Interviewer: The target is a DUF5663 domain-containing protein from Mycobacteriaceae: MLELDDAFLADVGLAELPATEKKSLLKHLDEELELRVGAALSDSLRDEQLREFESIINRDYETIVDWLEANAPEYRSDKIYQRMAASFVRVPEADLVCEYVSTKWLDVNCPDYKAVVARIFAELMVELHSDAPKLLGKLRS

The starting minibinder is: MADYKEKAMEYLILLMDIDNLSPEEEERLEELERELKEKYPDEVAEFFANGISAMGEFFKRYRNQ

The predicted pose of the binder on its target:
């Protein structure tokens, strides 16, 4: 399970929390997950890869076009791109391309990222089961 | 995070793995696609225009902390 929602909270024994505390806890867990995933993936990447990804997410179109030519020159015929473009007709092609490249970049440079996310999620579940009162106190501080 | 942003990120993650989805994940992908297209078309356009991806936010937070 990769979703931080009410079902997740029930699984770790926190279903009885007031709604406002559930929302705050889920937000904090989401932020912690993001931080740990980013750290783990960044540790496995070269400085050149990190600079490239930063340029792509910042919409450096020269980098994006160069990346597409080298890694996905046939993206317009890719069923993933076509499905996204057909579903979101109001989105300009440039914006679709930028997000496609950002996500495809992860498949090329971090092919195990789903396993990393799953591992860190499991670690958070273990921490919640053993330390929920301590984590809740920290969040309320 | 707005509800539609989480749904859009989930949609992209599932879509990028489309050849390996379980039947349950395929059903979720179609549900998200329909909901985003029909209920949140302007919000999805804003999501794509801002260029925020889940991994981009992770790297920005990690690098700046």
């Amino acid at each position: 399970m990769l979703e931080l929602d009410d079902a997740f909270l029930a699984d770790v024994g926190l279903a009885e929390l007031p709604a406002t505390e559930k929302k705050s806890l889920l937000k904090h867990l989401d932020e912690e997950l993001e931080l740990r995933v980013g750290a783990a993936l960044s540790d496995s990447l070269r400085d050149e890869q990190l600079r490239e990804f930063e340029s792509i997410i910042n919409r450096d179109y020269e980098t994006i076009v160069d990346w597409l030519e080298a890694n996905a020159p046939e993206y317009r015929s890719d069923k993933i791109y076509q499905r996204m473009a057909a579903s979101f007709v109001r989105v300009p092609e440039a914006d679709l391309v930028c997000e496609y490249v950002s996500t495809k970049w992860l498949d090329v440079n971090c092919p195990d990222y789903k396993a990393v996310v799953a591992r860190i999620f499991a670690e958070l579940m273990v921490e919640l089961h053993s330390d929920a009162p301590k984590l809740l106190g920290k969040l309320r501080s | 995070m707005a509800d539609y942003k989480e749904k859009a990120m989930e949609y992209l993650i599932l879509l990028m793995d489309i050849d390996n989805l379980s039947p349950e994940e395929e059903e979720r992908l179609e549900e998200l696609e329909r909901e985003l297209k029909e209920k949140y078309p302007d919000e999805v356009a804003e999501f794509f225009a801002n260029g925020i991806s889940a991994m981009g936010e992770f790297f920005k937070r990690y690098r700046n902390q």

Where do they meet?

Designer: Binder helices 1 and 2 lie against target I80, R83, M84 and F88, and helix 3 against target V37, G38 and L41. Every structure and binding effect here is a prediction from modelled interfaces, not a measurement.

Interviewer: Take M9S/I18V. Binder M9 has no steady contact, while I18 rests on target I80 and R83. Is my colleague right that this variant binds more poorly?

Designer: No, predicted binding is comparable, so the start remains the reference. S9 makes no steady contact either, and the shorter V18 only grazes target K79, I80 and R83.

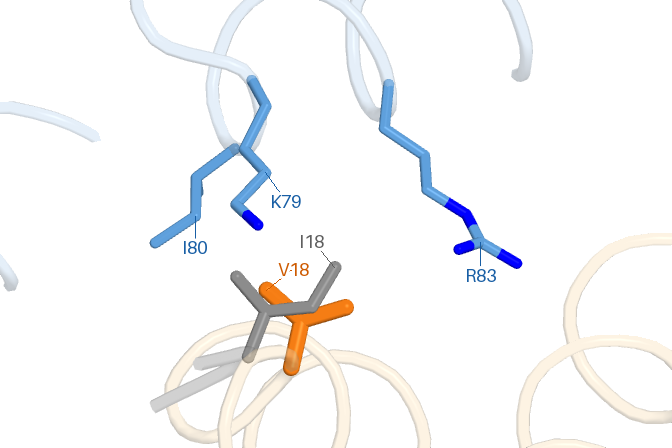
I18V near target K79, I80 and R83, with the old side chain gray, the new one orange and target residues blue. The close-ups each come from a single predicted structure, whose polar contacts are dashed; the text counts only contacts that most of the models share.

Interviewer: Binder Y62 lies on target G38 and A39, and R63 forms a salt bridge with target E54. Is binding impaired by Y62F/R63K?

Designer: No, it's predicted to be preserved. F62 just brushes target S42 and K63 loses the bridge, suggesting these tail contacts contribute little.

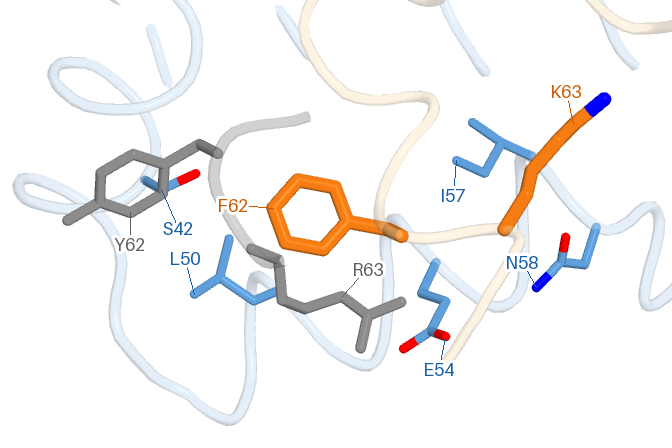
Y62F/R63K near target S42, E54 and I57, with the old binder laid onto the new pose.

Interviewer: Binder F59 packs against target G38, L41, L45 and F53, and R61 pairs with target E34. True or false: F59L/R61I binds less well.

Designer: False; it's expected to bind about as well. L59 has no steady contact and I61 hardly reaches target E34. The contacts don't explain this tolerance.

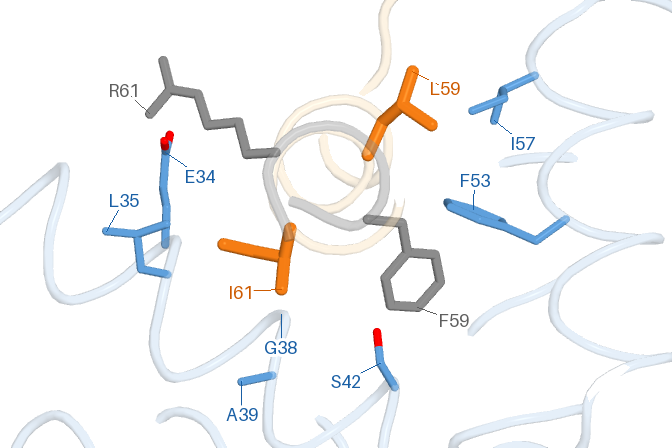
F59L/R61I near target E34, G38 and F53.

Interviewer: Binder I52 grazes target E99, and F58 covers target E34 and V37. Say whether I52P/F58M hurts or helps.

Designer: Neither, by prediction. P52 meets target I57, and M58 keeps both partners, so a flexible hydrophobic chain can apparently replace the ring.

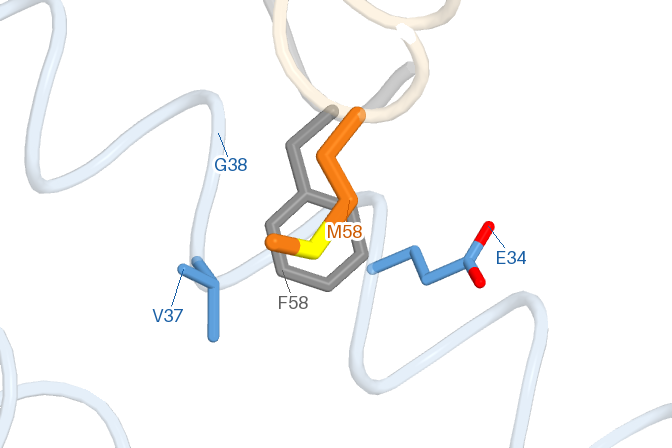
F58M near target E34, V37 and G38.

Interviewer: Binder E57, in helix 3, has no steady partner. Is E57M likely to be harmful?

Designer: No, the prediction is neutral. M57 removes a negative charge but only skims target E34.

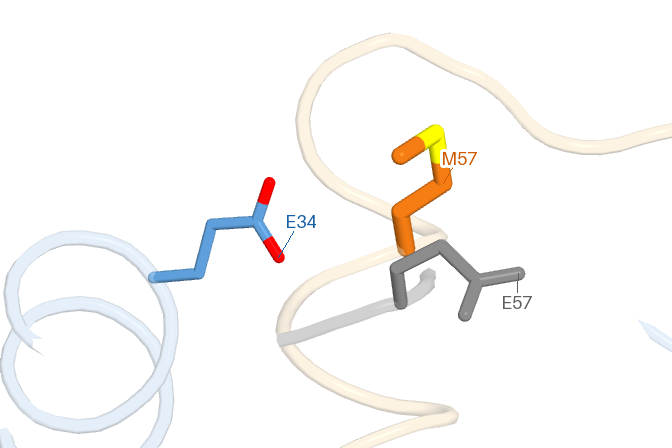
E57M beside target E34.

Interviewer: Binder F48 nestles among target M84, F88, V91, D95, L96 and E99, its backbone bonded to target R59. Binder K60 touches target I57. What happens to affinity with F48K/K60Y?

Designer: Predicted affinity falls, and the pose is too uncertain to assign contacts. A charge may suit that partly hydrophobic pocket poorly, but K60Y could also be responsible.

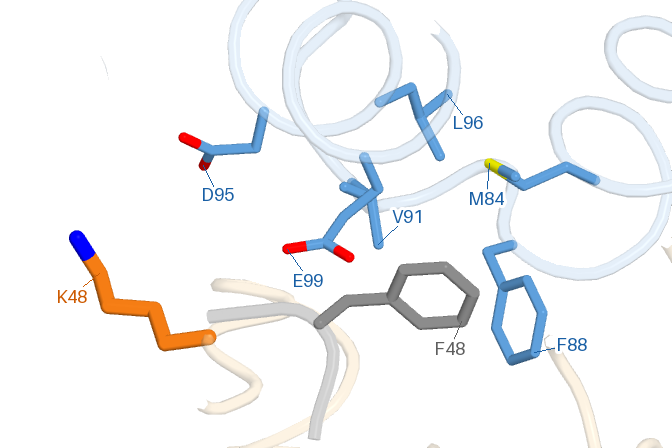
F48K with target M84, F88, V91, D95, L96 and E99.

Interviewer: Consider I18V alone, shortening the binder side chain on target I80 and R83. My colleague expects weaker binding. Do you agree?

Designer: No, computed binding is comparable. V18 still touches target I80, so the extra carbon seems dispensable.

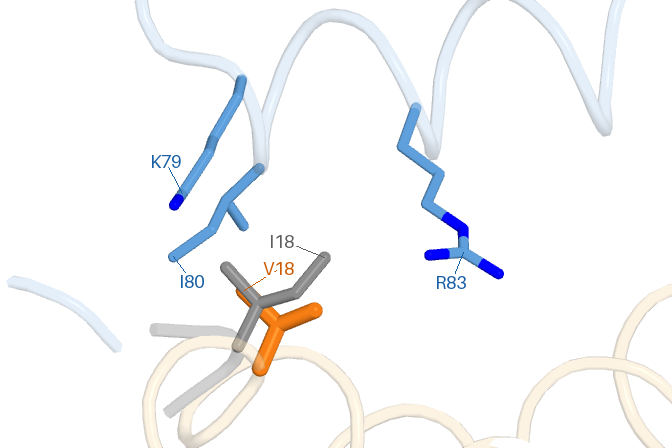
I18V with target K79, I80 and R83.

Interviewer: Binder D19 forms a salt bridge with target K79, and loop residue G51 lightly touches target I57, R59 and E99. Does D19E/G51L impair binding?

Designer: Yes, severely in the prediction, and no reliable pose emerges. Glutamate keeps the charge, so I suspect leucine crowds the loop or restricts its backbone, though neither edit is isolated.

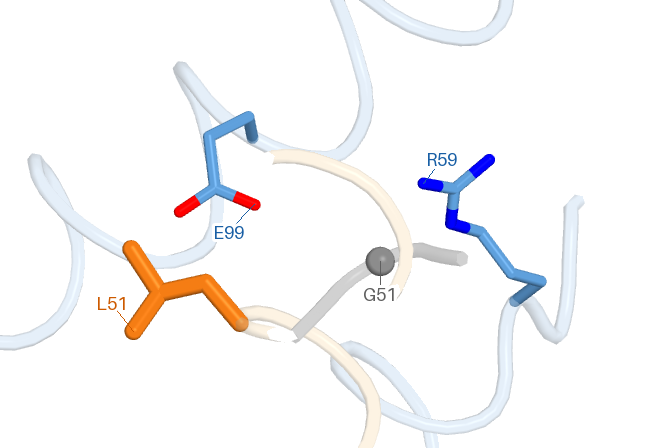
G51L near target R59 and E99, with the variant laid onto the earlier design's pose.

Interviewer: Binder P41 rests on target R90, and F48 fills its pocket beside target F88. True or false: P41A/F48P weakens binding.

Designer: False; modelled binding is about equal, and we still keep the start. A41 stays on target R90. P48 retains the backbone bond to target R59 and touches V91 and D95, while binder Y11 gains a hydrogen bond to target S87. The ring is evidently not indispensable here.

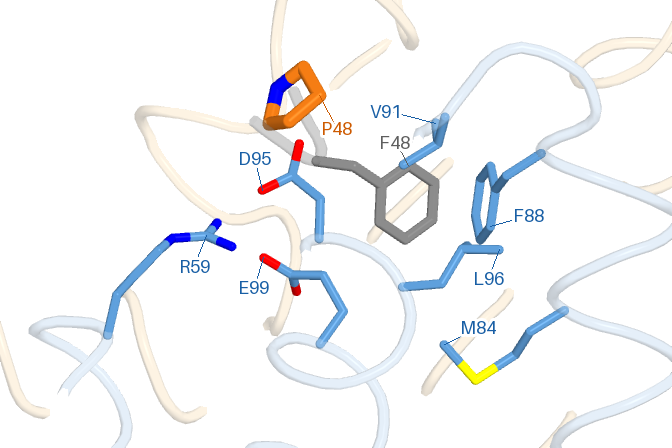
F48P with target R59, F88, V91 and D95.

Interviewer: Binder I52 makes only glancing contact with target E99. Does I52K hurt or help?

Designer: It's predicted to help, and becomes the reference. K52 hydrogen-bonds through its backbone to target R59, while binder Y11 gains target S87 and binder L12 gains target M84. With no salt bridge from the lysine, the benefit may come from how the loop sits.

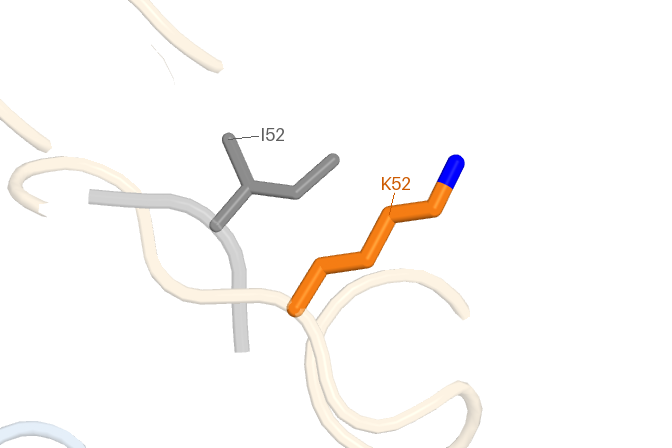
I52K, with no target residue close enough to be drawn.

Interviewer: Binder A49 grazes target D95, while K60 leans on target I57 and hydrogen-bonds to N58. Is A49N/K60S likely to be harmful?

Designer: Yes, it's predicted to be, so we drop it. N49 merely brushes target R59 and D95, and S60 has no steady partner. Serine probably lacks lysine's reach, although A49N may contribute.

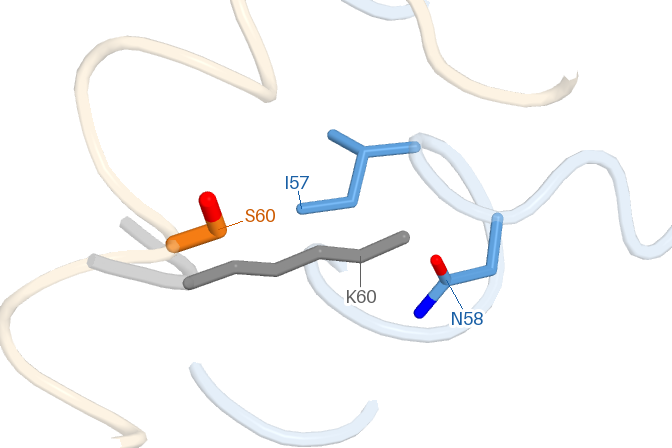
K60S near target I57 and N58.

Interviewer: Binder P41 still sits on target R90, and E57 still lacks a partner. What happens to affinity with P41A/E57M?

Designer: Predicted affinity rises, and both edits join K52 in the reference. A41 keeps target R90, M57 skims target E34, and binder M16 shifts toward target L106 and D107. Both edits appeared in neutral variants earlier, so the gain may depend on their combination or on K52. Their own contacts don't explain it.

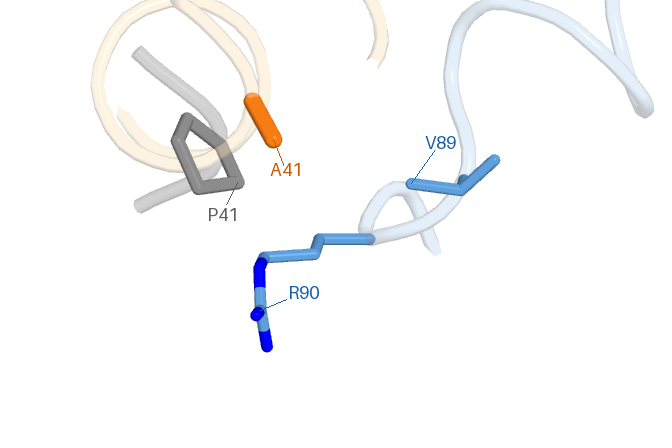
P41A beside target V89 and R90.

Interviewer: Binder A41 touches target R90, and R61 now lies against target E31 and E34, forming a salt bridge with E31. My colleague thinks A41G/R61L binds more poorly. Is that so?

Designer: The prediction agrees with your colleague. G41 nearly loses target R90, and L61 keeps target E34 without the bridge. Glycine may loosen helix 2; the missing charge is a less certain cause, since R61I was tolerated earlier.

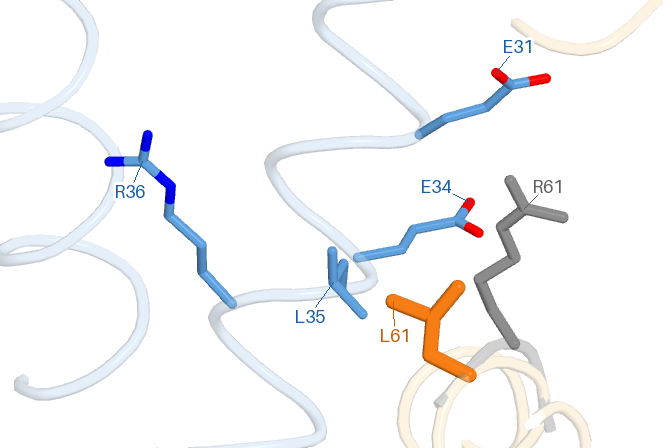
R61L near target E31 and E34.

Interviewer: Binder I18 now rests on target K79 and R83, and F48 on target F88, V91 and E99. Is binding impaired by I18A/F48V?

Designer: Yes, the predicted loss is large. A18 has no steady contact. V48 keeps its backbone bond and touches target V91 and D95, but binder positions 8, 36 and 48 all leave target F88. Since V18 and P48 were tolerated separately, shrinking both sites together may be too much.

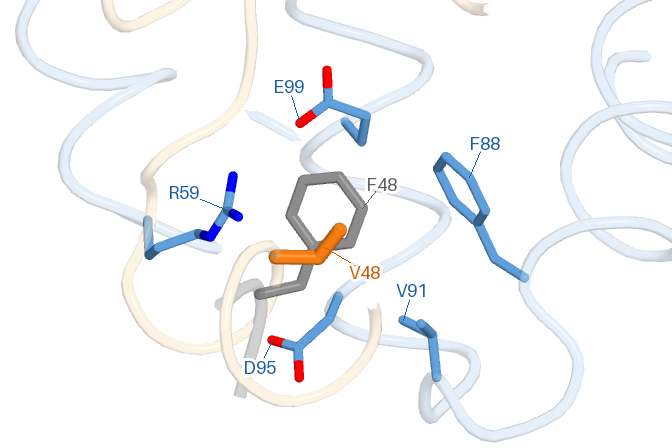
F48V with target R59, F88, V91, D95 and E99.

Interviewer: Binder M16 contacts target T103, L106, D107 and Y113, and Y62 contacts target G38, A39 and S42. True or false: M16W/Y62W binds less well.

Designer: True, as modelled. W16 reaches target I80, Y100 and K104, and W62 reaches target F53. However, binder I13 loses target Y113, and binder E25 its salt bridge to target K114. The bulkier rings may displace their neighbours.

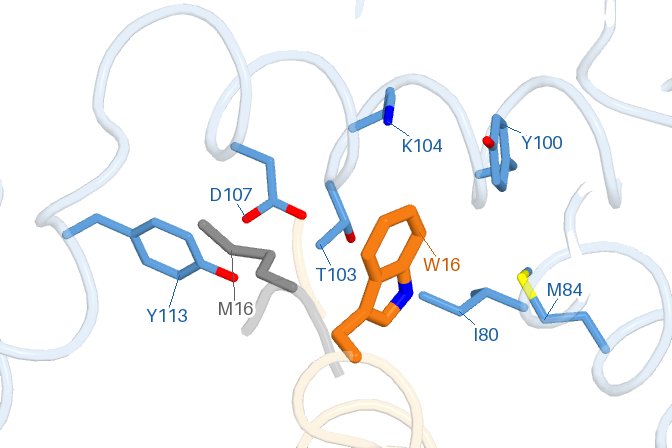
M16W among target I80, Y100, T103, K104, D107 and Y113.

Interviewer: Binder R28 forms a salt bridge with target E3, and R61 another with target E31. Say whether R28Y/R61P hurts or helps.

Designer: It helps in the prediction, and both edits are kept. Y28 hydrogen-bonds to target E3, while P61 moves onto target L50, F53 and E54. Proline may steer the tail toward that largely hydrophobic patch, though the credit can't be divided between the edits.

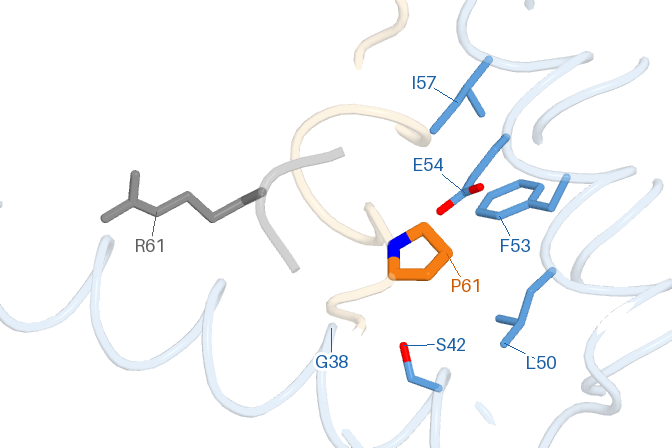
R61P near target L50, F53 and E54, with the old binder laid onto the new pose.

Interviewer: Which design comes out best?

Designer: R28Y/P41A/I52K/E57M/R61P, predicted to bind far better than the start, with a confidently modelled interface: MADYKEKAMEYLILLMDIDNLSPEEEEYLEELERELKEKYADEVAEFFANGKSAMGMFFKPYRNQ

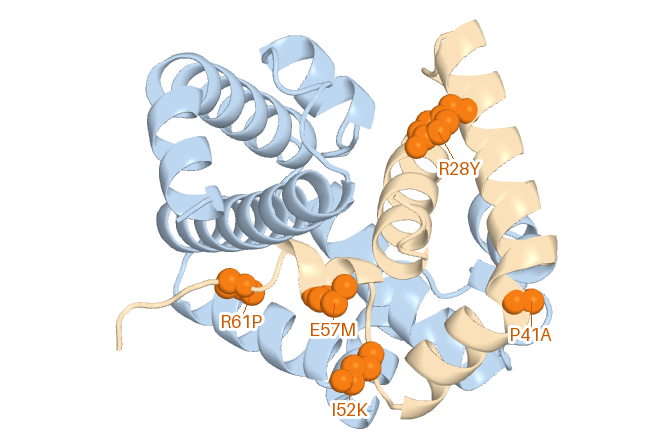
The final complex, with the target pale blue, the binder pale orange and side chains that differ from the start as orange spheres.

Interviewer: What does this target want from a binder?

Designer: The predictions favor broad hydrophobic coverage. Binder L12, L15, M16 and I18 cover the patch around target I80 and M84, while binder Y11, L36, V44 and F48 surround target F88. Binder F58, F59, P61 and Y62 follow the target helices bearing V37, L41 and F53, though 58, 59 and 62 tolerate some substitution.

Acidic binder residues D17, D19, E33 and D42 pair with target K114, K79, R83 and R90, respectively. The favored loop has glycine at 51 and lysine at 52, with backbone bonds from 48 and 52 to target R59. Alanine at 41 with methionine at 57, and tyrosine at 28 with proline at 61, are favored as pairs.

The warnings all come from paired edits, so they are tentative: avoid bulk at 51, charge at 48, glycine at 41, replacing K60, shrinking 18 and 48 together, and tryptophans at 16 and 62.